# Tuning a minibinder against a Listeria LuxR family regulator

The site on this LuxR family transcriptional regulator from Listeria posed a problem of mixed chemistry. A loop carried acidic and basic side chains next to a hydrophobic stretch, while a nearby helical region also presented both kinds of charge. A binder had to cover the nonpolar surface without leaving polar groups stranded away from water.

Target sequence: MNIDNICASKLKAIIISEIKNNHYETLRYVLFSEKDMTPFAVHLFWEDGNFIVNSRDERSYVVGKSFEFNSFEEAKEKFFRTLFLSVKRNRSDVEEGYQADYPSPLWQK

Starting binder sequence: EEEEEEILFRKQIKIETEDGEVYISIYIFRKGGEVYVDVYTQSDNANIRALARLIRRSLLRLLRQ

A model of the two together, with the target as the first chain:
């Protein structure tokens, strides 16, 4: 079943609220806009009966595979886990003197 | 004024680890007559990240000789 605009807006609001609670506002994420070309973004969208979570590289190609979920709660858990790991990864890179994926207060002084 | 990127090569390498599959994305492109290499992974494993950095550096060195 297709997700309508009202349902998508409600689900976006849930995710955005949790982003604020986790202080992830400066992370790159894209909700329900699968063709968005933002580099390094973590995506959550609906496609062909499933919620999809994937990560993009500096050219907005999908890195690895797309994860499919029939449950919004499972997709949301994966989405936030992915954001958490991106913070951990970028912090580790900066601590070791390497360039982060992009600027963010979460891993810069 | 920036010139457009011309994609020369793009591939993902799958690496199987005890913790599952990880991927390293390799992207080689030309811009302004110069060749560039981007290598990316979503893995937070320190060894995989070090490997990705080595691949990038090695390819850049070989392609810019």
């Amino acid at each position: 079943m297709n997700i309508d605009n009202i349902c998508a807006s409600k689900l976006k609001a849930i995710i955005i609220s949790e982003i604020k609670n986790n202080h992830y506002e400066t992370l790159r994420y894209v909700l329900f806009s699968e063709k968005d070309m933002t580099p390094f973004a973590v995506h959550l969208f609906w496609e062909d009966g499933n919620f999809i979570v994937n990560s993009r590289d500096e050219r907005s190609y999908v890195v690895g595979k797309s994860f499919e979920f029939n449950s919004f709660e499972e997709a949301k858990e994966k989405f936030f886990r992915t954001l958490f790991l991106s913070v951990k990864r970028n912090r580790s890179d900066v601590e070791e003197g390497y360039q982060a994926d992009y600027p963010s207060p979460l891993w810069q002084k | 004024e920036e010139e457009e990127e011309e994609i020369l090569f793009r591939k993902q390498i799958k690496i199987e680890t005890e913790d599952g599959e990880v991927y390293i994305s390799i992207y080689i492109f030309r811009k302004g007559g110069e060749v560039y290499v981007d290598v990316y992974t979503q893995s937070d494993n320190a060894n995989i990240r070090a490997l990705a950095r080595l691949i990038r550096r090695s390819l850049l060195r070989l392609l810019r000789q």

The binder's three strands faced the target loop, which included D57, E58, R59, Y61, V62, V63 and G64. A binder loop and helix met target K88, R89, D93 and Y98. All structures and binding effects here were computed, and experiments might show something different. Each design was made from the best one so far, the incumbent, and compared with it.

## 1. D44A

D44A, in the loop before the binder's helix, was predicted to be beneficial. The aspartate had rested against target K88 and R89, forming a salt bridge with K88. Alanine gave up the bridge but still touched both residues. Exposed salt bridges often barely repay the cost of shedding water, which may explain why a small neutral residue did better. A44 was carried forward.

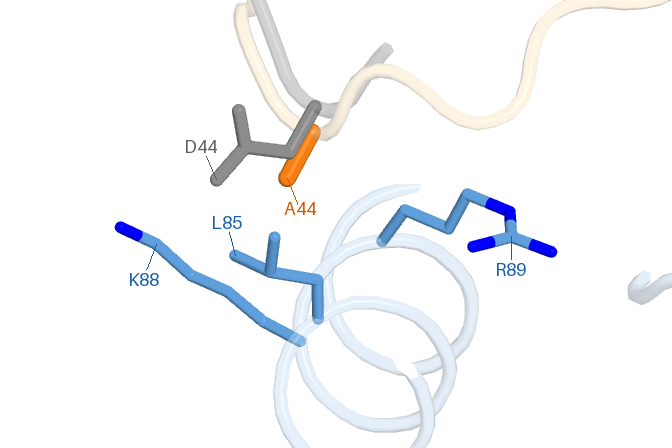
D44A beside target L85, K88 and R89, with the old side chain in gray, the new one in orange and target residues in blue. Each close-up shows one of several predicted models, with close polar atoms joined by dashes; only those that persist from model to model count as bonds in the text.

## 2. R49E

With R49E in the binder's helix, predicted affinity fell sharply. The arginine had formed a salt bridge with target D93 while lying against the similarly charged R89. Glutamate might have complemented R89, but it could also have repelled D93. The variant could not be placed reliably on the target, so its contacts were unknown, and R49 stayed.

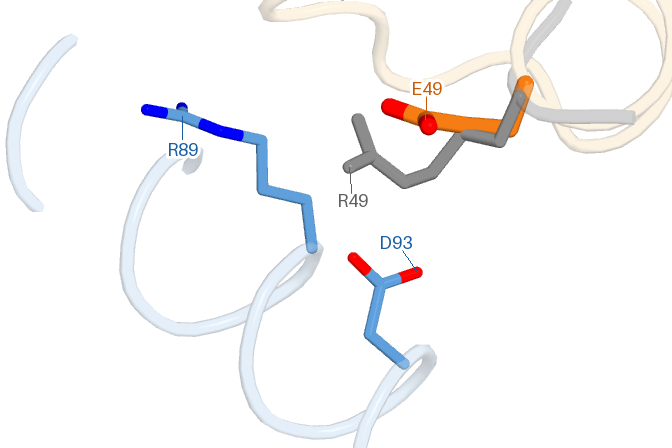
R49E near target R89 and D93, with the variant laid onto the earlier design's pose.

## 3. Q42N

The loop substitution Q42N came out ahead in the prediction. Glutamine had touched target V63 and made a backbone hydrogen bond to target R89. Asparagine, the same amide on a shorter chain, retained only the V63 contact in this model. It may have been easier to hold in place, but the contacts did not explain the gain. N42 joined A44 in the incumbent.

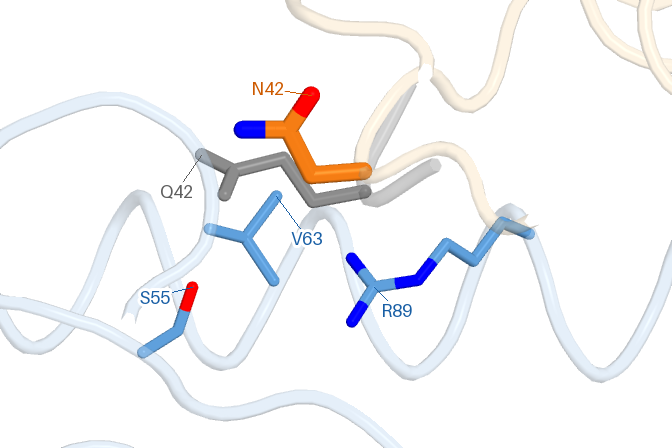
Q42N with target S55, V63 and R89.

## 4. R49W

R49W made a far poorer predicted binder. Tryptophan can stack against an arginine such as target R89, but it is bulky and lacks the charge that had paired binder R49 with target D93. No dependable model of the complex emerged, leaving lost charge and poor fit as possible causes. The substitution was dropped.

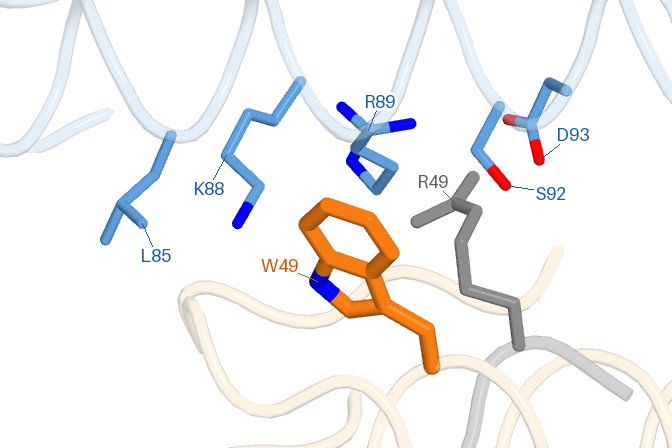
R49W with target L85, K88, R89, S92 and D93.

## 5. Q12E/S25V

Predicted affinity rose greatly with Q12E/S25V, on the binder's first and second strands. Q12 had hydrogen-bonded to the backbone of target V62 and G64 and leaned on V63, whereas E12 kept only the G64 bond. S25 had grazed target D57, and V25 lightly touched V63 as well. Elsewhere, binder R10 gained a salt bridge with target D57, and binder D38 settled against target R59.

Valine favors strand conformations and suits a nonpolar neighbor, so it may have steadied this face of the sheet. This design alone could not divide the credit, and both substitutions were carried forward.

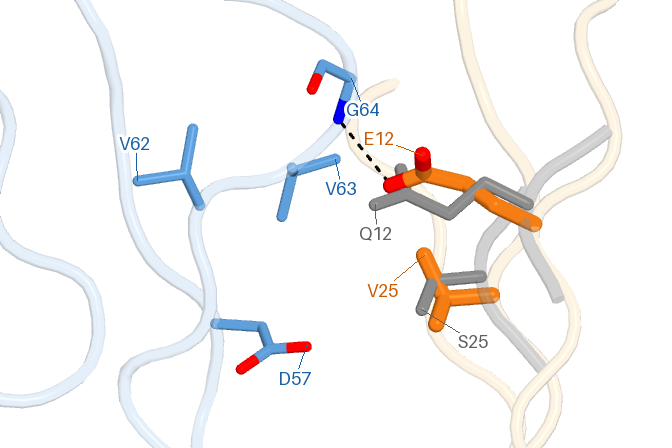
Q12E/S25V with target D57, V62, V63 and G64.

## 6. Y36D

Y36D, on the binder's third strand, was predicted to be neutral. Neither tyrosine nor aspartate made a lasting contact with the target, which probably explained why so large a chemical change mattered so little. The incumbent kept Y36.

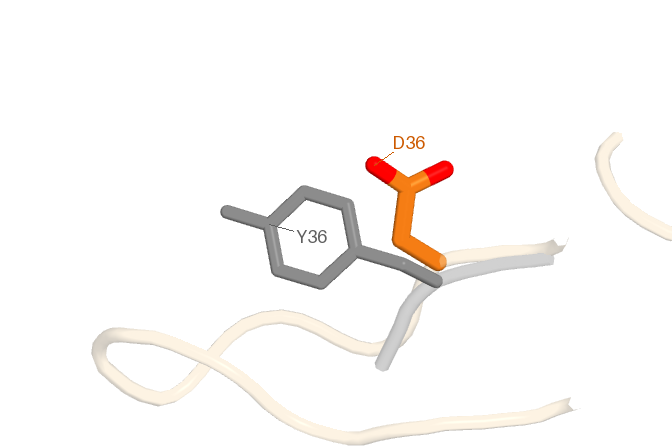
Y36D, with no target residue close enough to be drawn.

## 7. E21R/R49D

E21R/R49D came out far behind in the prediction. On the second strand, E21 had only brushed target K65, while R21 hydrogen-bonded to its backbone and lay against target F67. In the helix, D49 replaced the salt bridge to target D93 with a close approach of negative charges. Binder Y40 and T41 gained contacts with target R89, but binder N42 lost its hold on V63 and R89, and binder R53 lost a salt bridge to target E96.

Given the earlier results at position 49, R49D was the likelier cause, although E21R was never tested alone. Neither was kept.

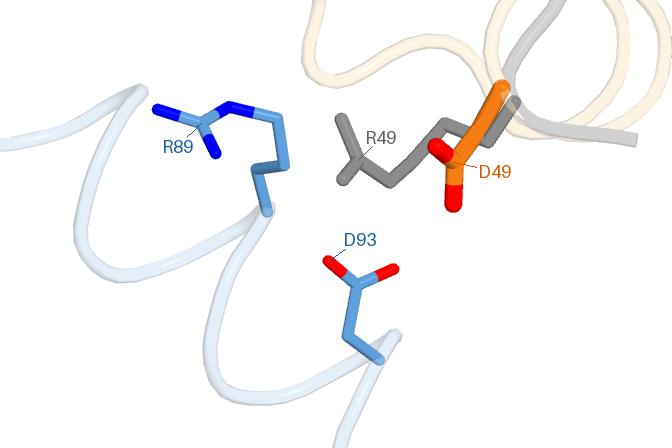
R49D with target R89 and D93.

## 8. K11I

Predicted affinity was essentially unchanged by K11I on the first strand. Side chains alternate between the faces of a strand, and this one lay between the target-facing binder residues R10 and E12. Neither lysine nor isoleucine engaged the target consistently. R10 gained a hydrogen bond to the backbone of target V62, without evident benefit, and K11 remained.

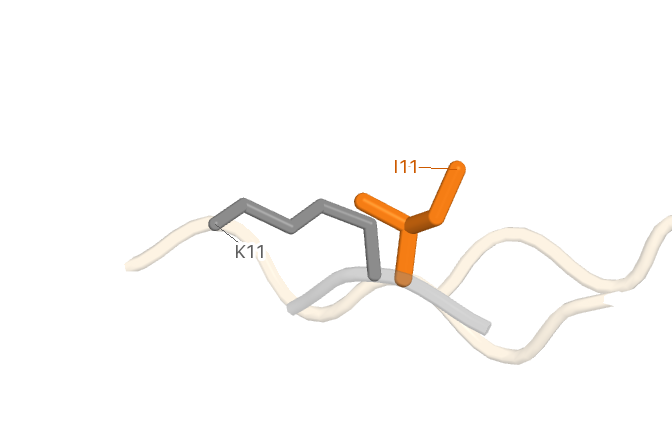
K11I, with no target residue near enough to show.

## 9. R10K/V25P

R10K/V25P was predicted to be strongly deleterious. Lysine preserved the arginine's contact with target Y61 but lost its salt bridge to D57, while proline pressed against target V63. Binder Y40 gained a hydrogen bond to target D101, but binder D38 no longer nestled against target R59, and binder N42 lost its backbone bond to target R89.

Proline lacks the backbone NH used in strand pairing, and lysine cannot reproduce arginine's broad hydrogen-bonding group. Either could have been responsible, and both were discarded.

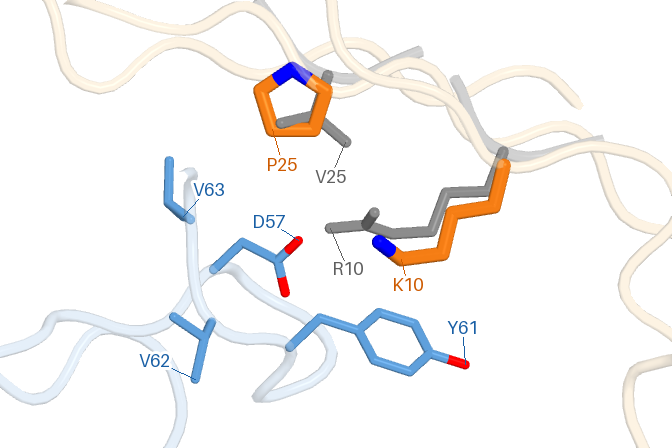
R10K/V25P with target D57, Y61, V62 and V63.

## 10. A50K

The helix substitution A50K came out level in the prediction. Although next to binder R49 in sequence, neither residue at position 50 held a contact with the target. A helix turns successive side chains in different directions, so the lysine probably had room away from the interface. A50 was retained.

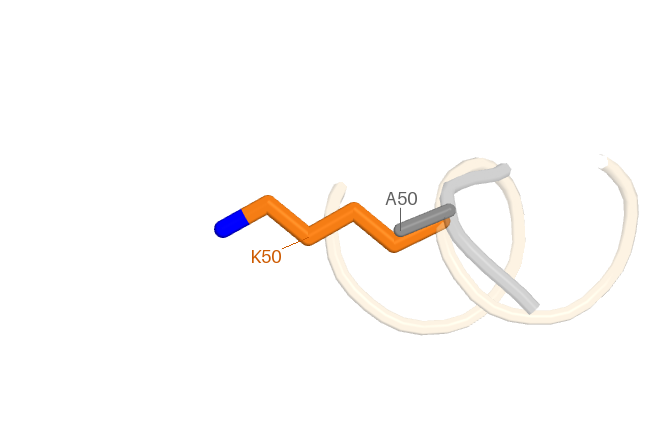
A50K, with no target residue within drawing range.

## 11. Y27G

Predicted affinity fell with Y27G on the second strand. The tyrosine had hydrogen-bonded to target D57 and fitted against D57, R59 and Y61, its ring and hydroxyl suiting this partly charged, partly aromatic patch. Glycine offered none of these contacts, and binder D38 shifted its packing from target R59 to E58. Lost surface and a looser strand were both plausible causes. Y27 stayed.

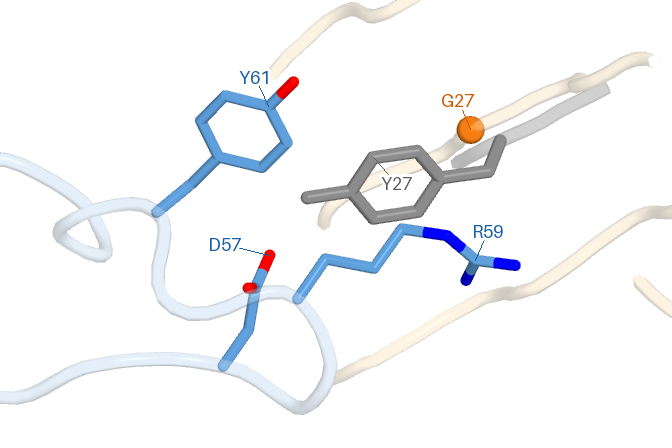
Y27G with target D57, R59 and Y61.

## 12. E12L

E12L gave a poorer predicted binder. Glutamate had hydrogen-bonded to the backbone of target G64, which leucine merely skimmed. Exposed backbone offers polar groups that a hydrocarbon side chain cannot satisfy, so the missing bond was a likely explanation. The incumbent kept E12.

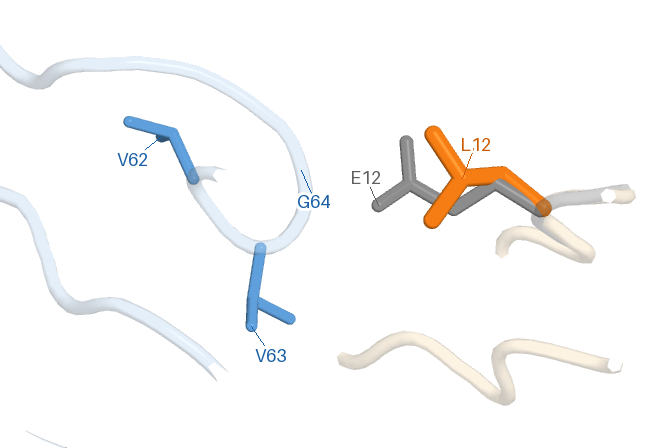
E12L with target V62, V63 and G64.

## 13. E12Q

E12Q, a return to the starting residue, was predicted to be neutral. Glutamine maintained the bond to the backbone of target G64, while binder R10 and Y40 gained hydrogen bonds to the target's V62 backbone and D101, respectively. Position 12 therefore seemed to need hydrogen bonding more than charge.

Because this design retained V25 and matched the incumbent, it also pointed to S25V as the main source of the gain in design 5. The incumbent was unchanged.

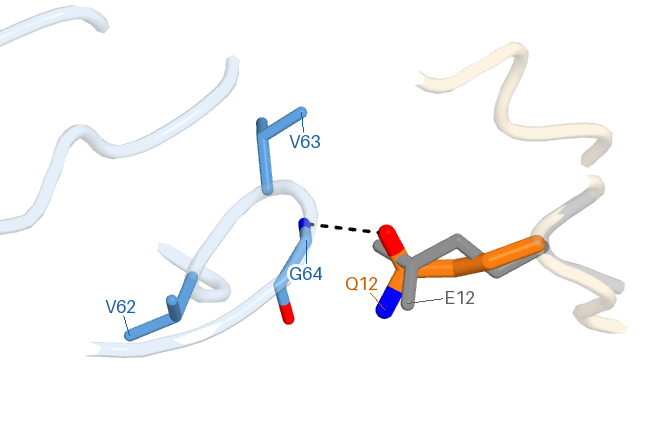
E12Q with target V62, V63 and G64.

## 14. Y23Q

Predicted affinity held steady with Y23Q on the second strand. Tyrosine had covered target G64, and glutamine reached both G64 and V63. Binder V25 made firmer contact with V63 as binder N42 let go of it. These shifts may have balanced out, and the aromatic ring appeared dispensable. Y23 stayed in place.

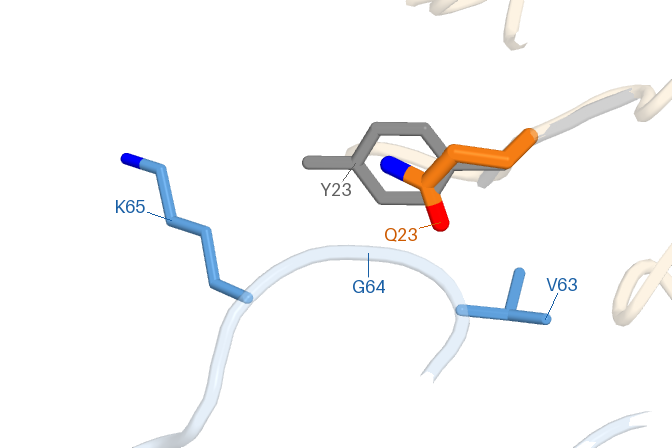
Y23Q with target V63, G64 and K65.

## 15. F29Y/A44Y

F29Y/A44Y came out behind in the prediction. On the second strand, F29 had lain against target R59, which Y29 scarcely reached. In the loop, Y44 kept alanine's contacts with target K88 and R89 and added L85. Weaker packing at R59 or awkward bulk in the loop might have outweighed that addition, but the two were not separated. Neither substitution was adopted.

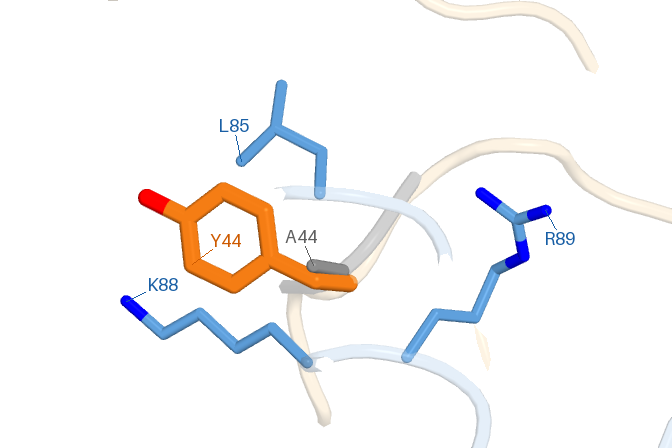
A44Y with target L85, K88 and R89.

## 16. R53K

R53K, in the helix, made a comparable predicted binder. Arginine had formed salt bridges with target D93 and E96 and rested on Y98. Lysine kept the D93 and Y98 contacts, suggesting that the bridge to E96 contributed little. The incumbent retained R53.

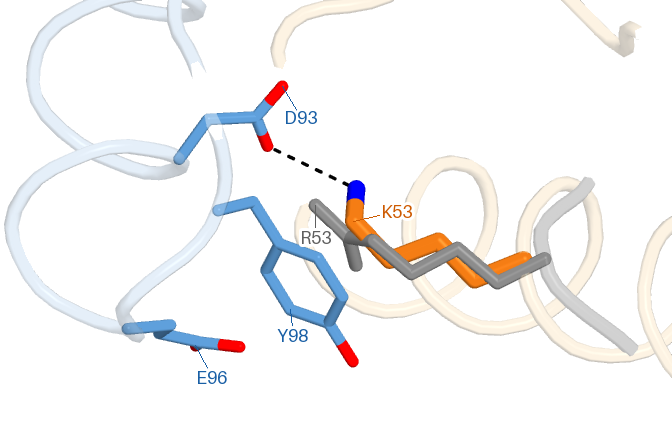
R53K with target D93, E96 and Y98.

## What this target wants from a binder

The best overall was design 5, which carried Q12E/S25V/Q42N/D44A. It came out far ahead of the start in the prediction, with a confidently modelled interface.

Final binder sequence: EEEEEEILFRKEIKIETEDGEVYIVIYIFRKGGEVYVDVYTNSANANIRALARLIRRSLLRLLRQ

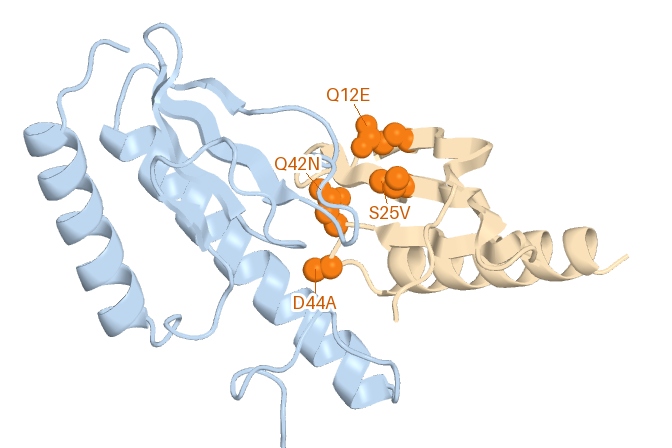
The whole final complex, with the target in pale blue, the binder in pale orange and side chains that differ from the start as orange spheres.

Against the target loop, the predictions favored valine over serine at binder position 25, tyrosine over glycine at 27, and a hydrogen-bonding glutamate or glutamine at 12. The best model also paired binder R10 with target D57, surrounded target R59 with binder E5, F29 and D38, and set binder Y40 against target F40, D57 and V63, although none of these binder residues was varied alone.

Against the target's helical region, the predictions favored arginine at binder position 49, facing target D93, and accepted either arginine or lysine at 53. In the adjoining binder loop, they preferred asparagine to glutamine at 42 and alanine to aspartate at 44. The substitutions tried at binder positions 11, 23, 36 and 50 made little difference.

The predictions argued against an acidic residue or tryptophan at 49, glycine at 27 and leucine at 12. They also disfavored R10K/V25P and F29Y/A44Y as pairs, even though each added a contact with the target.